Engineer: What surface does this minibinder cover on its target, the archaeal RNA polymerase subunit Rpo4?

The target sequence is: MAKIKRMDPITTAEARTLLEREEENLNTFQEDVLRYLRKFSKLGEEKAKELVERLEKDFNIDKYVAVQIVNIMPEDVNTLKVLLPTGLLISEDTLKKIVDVISEYREK

The starting binder is: SEEVELQELFDELISYYVKALLDAKKNKEDEEEEEEIDSFLRSVFRVVSAVLKNDPSEELILVALALLNNIVS

Here is the predicted structure of the unmutated complex.
Amino acid sequence: MAKIKRMDPITTAEARTLLEREEENLNTFQEDVLRYLRKFSKLGEEKAKELVERLEKDFNIDKYVAVQIVNIMPEDVNTLKVLLPTGLLISEDTLKKIVDVISEYREK
Amino acid sequence: SEEVELQELFDELISYYVKALLDAKKNKEDEEEEEEIDSFLRSVFRVVSAVLKNDPSEELILVALALLNNIVS
């Protein structure tokens, strides 16, 4: 039991920042991965961490699910629902509030 | 919505890869571990990233999802 290694999930924004710190030590494949992260991550690391924490605290969303939401930054309730695990029941009104909070963090 | 599922699963995989890669780099003596980690992702990365970049058909998205689900399960 104590031998099970747990890795906390990180956002793609954090993953991008971590690879950027090692940019001089990346091989060609790892540079391709960084290029993907630069293209597809949507928030800076600090705002992504804030949003994850807000989703956990204000909406009682598990960290794993919150990280997935922040990676995708869904623009509407239907897209947000795709990211929720089967059996997690969240009211339509709460889903709309989550989408609104995400919109606050979007840079436009 | 299958495109969203594909991107979600791929982003999760890449974030996990980055964590594992950086842990391996921190140890300095785990070059073999670093190559194992790269080799794992290399088998899917170019295919799935290309699918996501190129406004894929639903058929291509479903093939990429099947690929990723086989690998993570």

Analyst: It covers a largely helical surface rich in aromatic and aliphatic side chains, along with part of the N-terminal loop. All structures and outcomes here are computed predictions, with no binding measurements behind them.

Engineer: Take residues as the binder's unless we label them as the target's. What about glutamine in place of Leu21, which rests against target Gln30 from helix 1?

Analyst: That is a large predicted loss against the starting baseline. Gln21 only grazes target Gln30, and Lys25 loses its hydrogen bonds. Leucine probably helps seat this end of the helix.

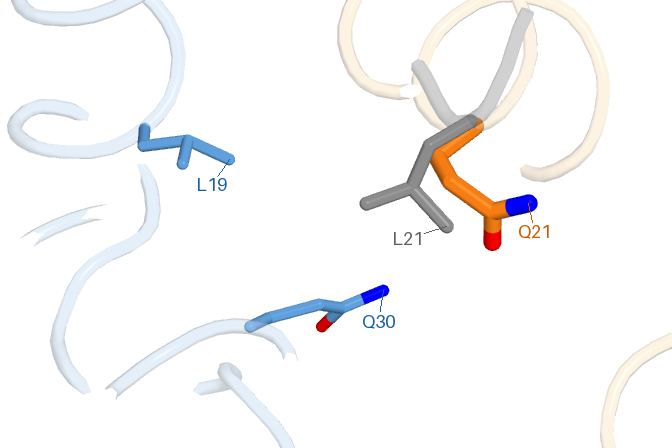
Glutamine (orange) in place of Leu21 (gray), with target Leu19 and Gln30 (blue). Each close-up shows one of several predicted models, with close polar atoms joined by dashes; the description keeps to bonds found in a majority of the models.

Engineer: And threonine in place of neighbouring Leu22, which touches target Leu18 and Glu22?

Analyst: It is predicted to be tolerated, leaving the baseline unchanged. Thr22 meets target Leu18 and Leu19, so a smaller side chain seems sufficient, although Lys19 loses its contacts.

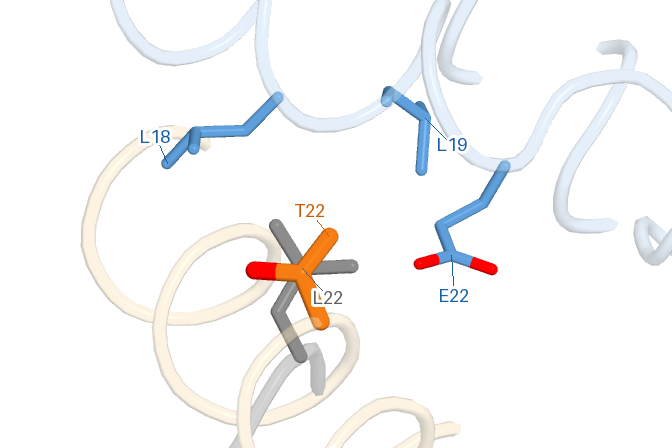
Threonine in place of Leu22, with target Leu18, Leu19 and Glu22.

Engineer: Further along, Lys25 hydrogen-bonds to target Gln30 and the backbone of target Asn25. What does asparagine in place of Lys25 do?

Analyst: It is expected to reduce affinity sharply. Asn25 makes no lasting contact, and Ser15 loses its bond to the backbone of target Ile10. Asparagine is probably too short to reach lysine's partners.

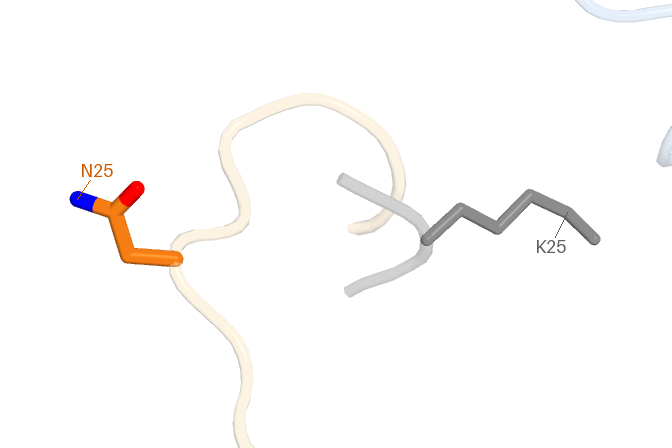
Asparagine in place of Lys25, with the earlier binder superimposed on the new pose.

Engineer: How about tyrosine in place of Arg46, which only brushes target Asp32 from helix 2?

Analyst: This variant is predicted to bind better and becomes the baseline. Tyr46 lies against target Phe29 and Asp32, hydrogen-bonding to the latter. Its ring and hydroxyl appear to suit adjoining aromatic and acidic groups.

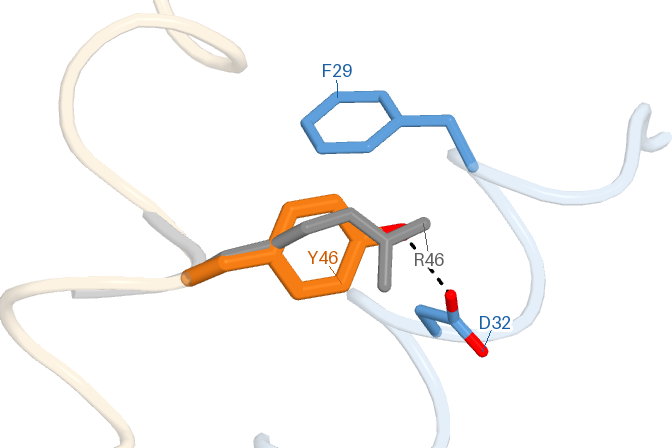
Tyrosine in place of Arg46, with target Phe29 and Asp32.

Engineer: And aspartate in place of Lys26, a helix 1 residue without a stable target partner?

Analyst: Predicted binding hardly moves, so lysine stays. Asp26 brings a like charge near target Glu22, apparently too peripheral to matter much.

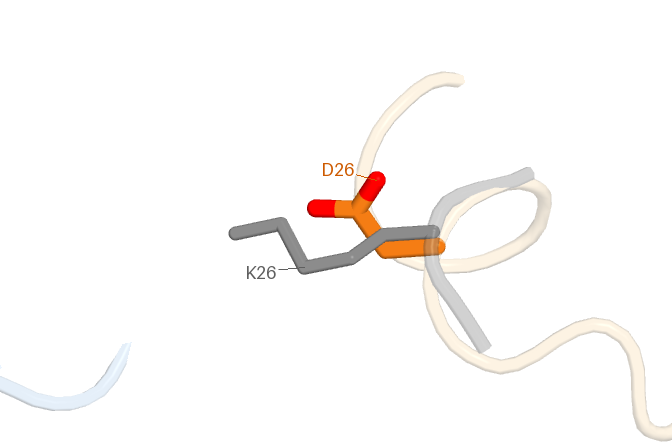
Aspartate in place of Lys26.

Engineer: In helix 1, Glu12 touches target Met1 and hydrogen-bonds to target Tyr64. What about phenylalanine in place of Glu12?

Analyst: It is predicted to be neutral and is not kept. Phe12 contacts target Ile4, Tyr64 and Gln68, so added packing may offset the lost hydrogen bond.

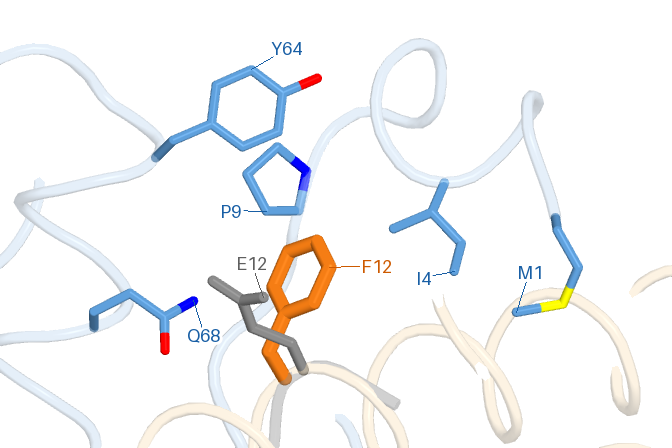
Phenylalanine in place of Glu12, with target Met1, Ile4, Tyr64 and Gln68.

Engineer: Early in that helix, what about lysine in place of Glu5, which skims target Val82?

Analyst: Expected affinity is about the same, and the baseline stands. Lys5 leans on target Val82, which offers neither charge a partner, perhaps explaining the indifference.

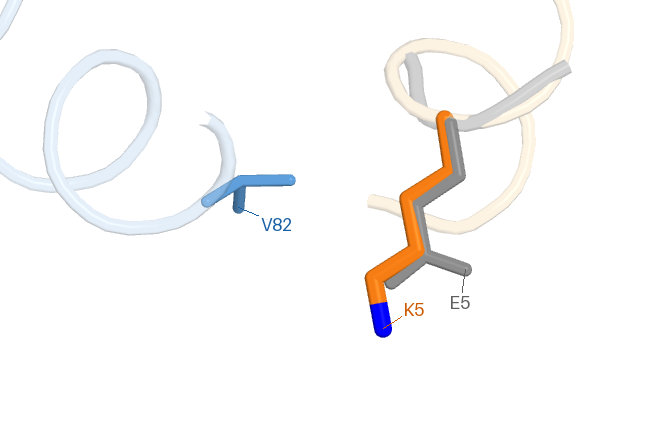
Lysine in place of Glu5, with target Val82.

Engineer: What follows from tyrosine in place of Leu41, which meets target Phe29 from helix 2?

Analyst: A predicted gain, so it joins Tyr46 in the baseline. Tyr41 touches both target Phe29 and Ile4, plausibly bridging a helix and the N-terminal loop. Elsewhere, Glu12 gains a salt bridge to target Arg6, and Ser15 meets target Pro9.

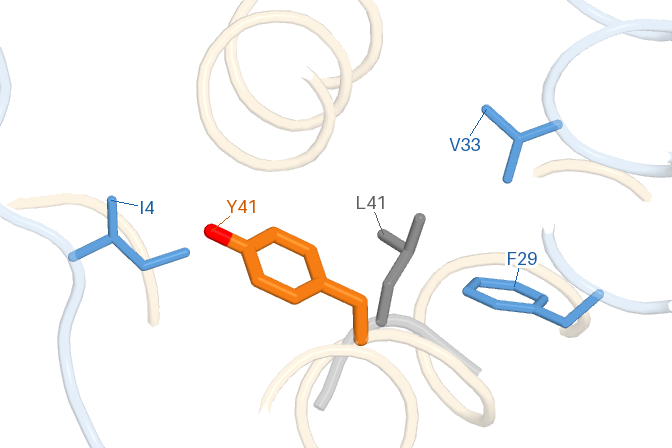
Tyrosine in place of Leu41, with target Ile4, Phe29 and Val33.

Engineer: Leu22 now touches only target Leu18. How does threonine in place of Leu22 fare on this baseline?

Analyst: Again it is predicted to be tolerated, without being adopted. Thr22 holds that contact and Val18 also reaches target Leu18, suggesting leucine's bulk is dispensable.

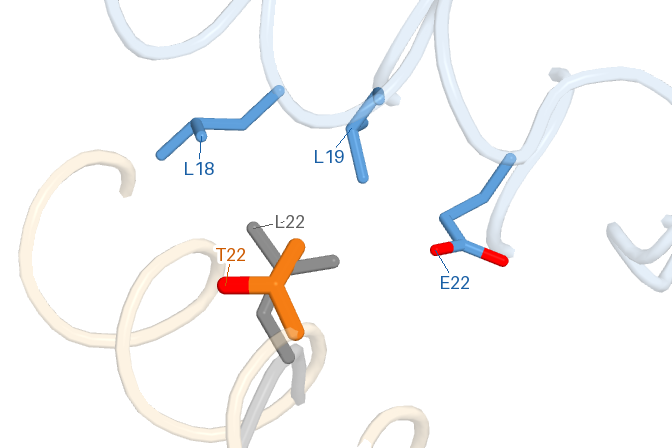
Threonine in place of Leu22, with target Leu18, Leu19 and Glu22.

Engineer: And glutamine in place of Phe40, a helix 2 residue lying against target Ala2 and Ile4?

Analyst: No real change is predicted, and phenylalanine remains. Gln40 has no persistent target contact, so the ring's packing seems to contribute little.

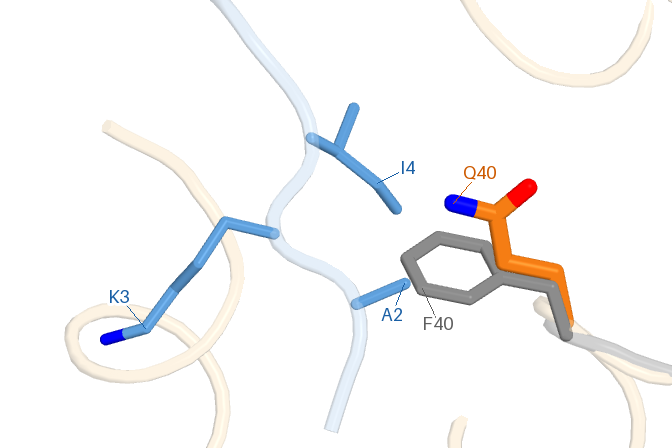
Glutamine in place of Phe40, with target Ala2, Lys3 and Ile4.

Engineer: From helix 1, Tyr16 touches target Ile4, Arg6, Met7 and Pro9, and hydrogen-bonds to that methionine's backbone. What about aspartate in place of Tyr16?

Analyst: That substitution is predicted to be severely damaging. Asp16 retains only target Ile4, and Ser15 parts from target Pro9. A short, charged side chain probably cannot support the loop as a broad ring does.

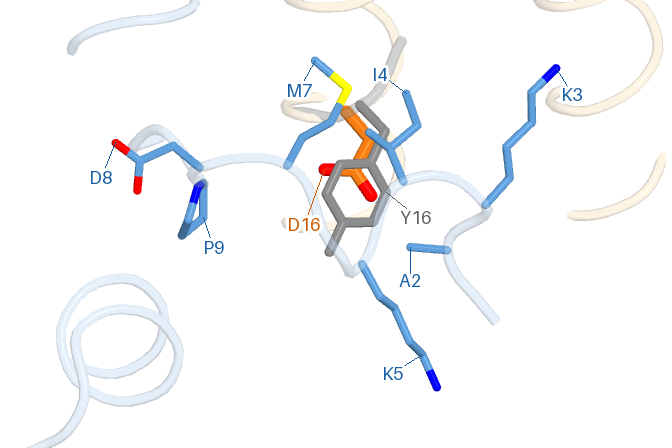
Aspartate in place of Tyr16, with target Ile4, Met7, Asp8 and Pro9.

Engineer: In helix 3, what about leucine in place of Asn69, which has no regular contact with the target?

Analyst: The variant is predicted to bind worse. Leu69 has none either, yet Glu12 loses its salt bridge and Tyr16 its packing with target Arg6. The effect may be indirect; the contacts don't show how it arises.

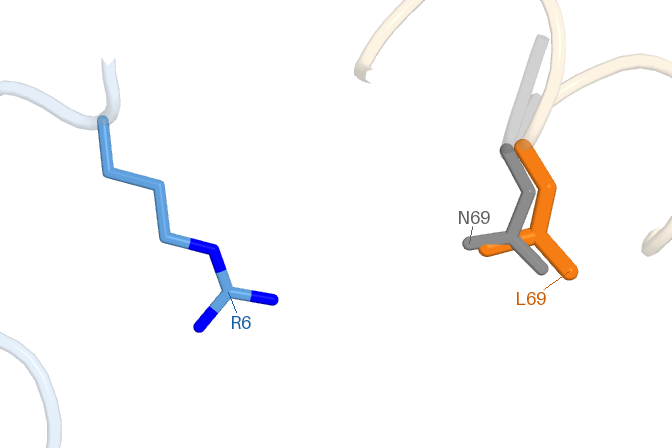
Leucine in place of Asn69, with target Arg6.

Engineer: And methionine in place of Glu8, which meets target Gln68 and Leu83 from helix 1?

Analyst: Predicted affinity holds level, so the baseline keeps glutamate. Met8 preserves both contacts and adds target Ile72, a reminder that extra contact need not help.

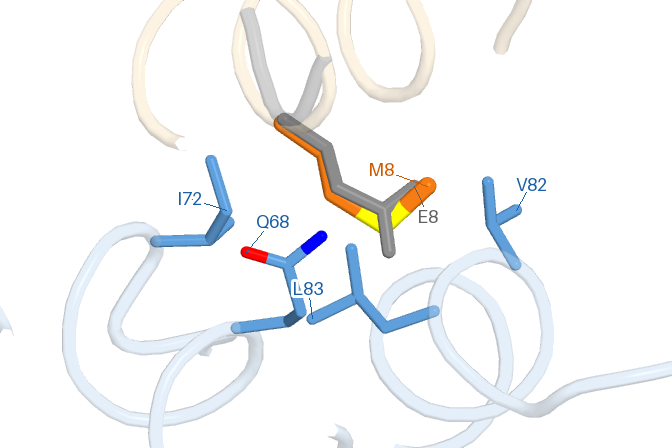
Methionine in place of Glu8, with target Gln68, Ile72 and Leu83.

Engineer: In helix 2, Phe45 sits against target Phe29, Asp32, Val33 and Tyr36. What does threonine in place of Phe45 do?

Analyst: It is expected to reduce affinity greatly. Thr45 holds none of those contacts, and Lys25 loses its bond to target Gln30. Threonine is probably too small to cover this mostly hydrophobic patch.

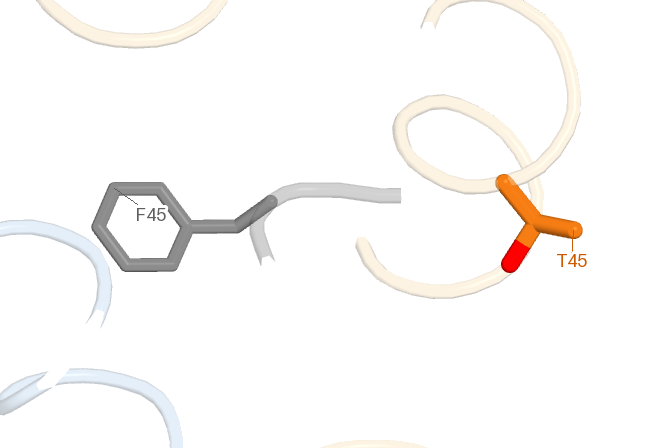
Threonine in place of Phe45, with the earlier binder superimposed on the new pose.

Engineer: How about isoleucine in place of Leu9, in helix 1, just within reach of target Arg6?

Analyst: It is predicted to make little difference and is not retained. Ile9 stays equally marginal, as seems reasonable for a conservative swap at the rim.

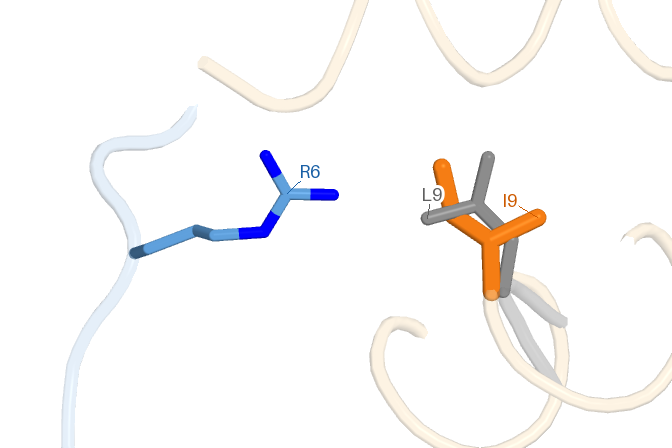
Isoleucine in place of Leu9, with target Arg6.

Engineer: And tryptophan in place of Ile14, which nestles against target Tyr36 and Leu37 midway along helix 1?

Analyst: The predicted loss is large. Trp14 touches target Val33 and Tyr36 but loses target Leu37, while Glu5, Gln7 and Lys25 also shed contacts. The bulky ring may displace the helix.

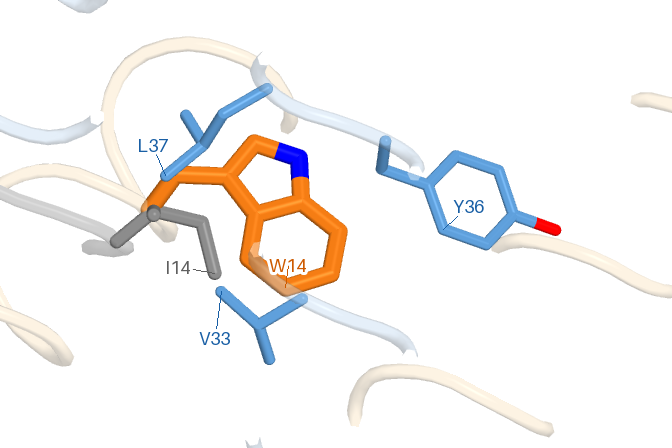
Tryptophan in place of Ile14, with target Val33, Tyr36 and Leu37.

Engineer: A turn along, what about glutamine in place of Tyr17, which contacts target Phe29 and Val33?

Analyst: That variant is predicted to bind far worse. Its placement on the target is too uncertain for describing contacts, so lost aromatic packing is only a plausible explanation.

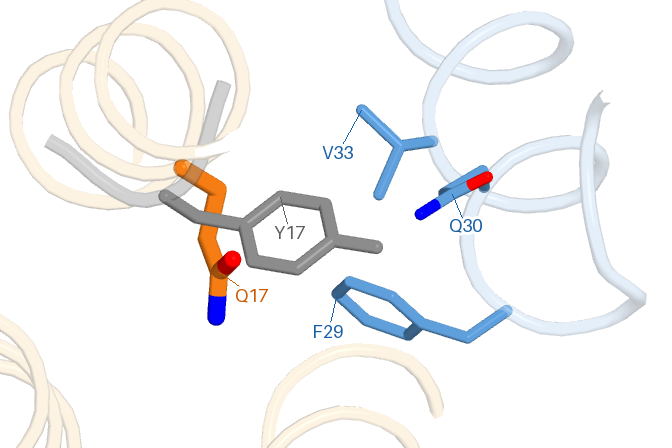
Glutamine in place of Tyr17, with target Phe29, Gln30 and Val33.

Engineer: What about leucine in place of Tyr16, the ring against target Ile4, Arg6, Met7 and Pro9?

Analyst: It is predicted to be damaging, though less so than aspartate. Leu16 likewise keeps only target Ile4. Hydrophobicity alone seems insufficient, and tyrosine's breadth, its hydrogen bond or both probably matter.

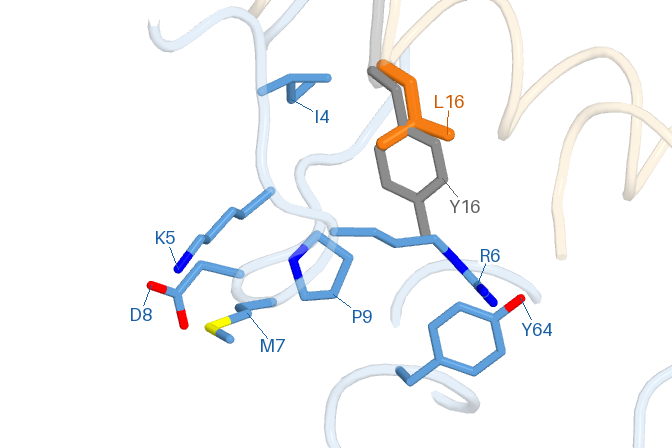
Leucine in place of Tyr16, with target Ile4, Arg6, Met7 and Pro9.

Engineer: Which design comes out best overall?

Analyst: The one with tyrosine in place of both Leu41 and Arg46. It is predicted to bind far better than the start, with a confidently modelled interface.

Its sequence is: SEEVELQELFDELISYYVKALLDAKKNKEDEEEEEEIDSFYRSVFYVVSAVLKNDPSEELILVALALLNNIVS

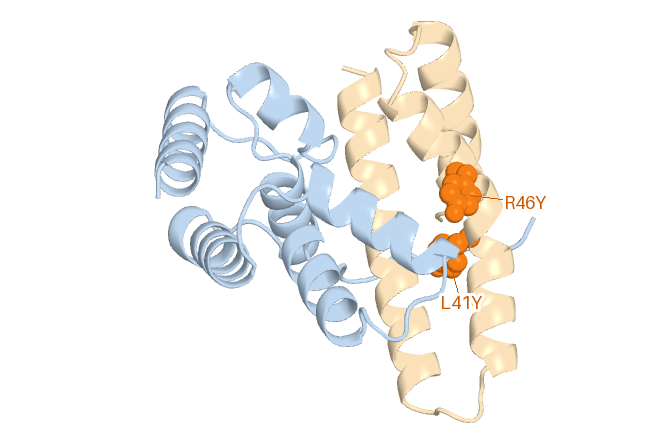
The final complex, with the target pale blue, the binder pale orange and the substituted Tyr41 and Tyr46 as orange spheres.

Engineer: So what does this target want from a binder?

Analyst: The predictions favor aromatic side chains around target Phe29, Asp32, Val33 and Tyr36. Tyr17 and Phe45 cover that patch, Tyr46 adds a hydrogen bond, and Tyr41 reaches across to the target's N-terminal loop, where Tyr16 supplies a broad ring and a bond to the backbone. They also favor medium-sized aliphatic residues at binder positions 14 and 21, and a long hydrogen-bond donor at 25.

They argue against small or polar non-aromatic replacements for Tyr16, Tyr17 and Phase45, and against tryptophan at 14, glutamine at 21, asparagine at 25 and leucine at 69. Binder positions 5, 8, 9, 12, 22, 26 and 40 accept the substitutions tried, but with no predicted gain.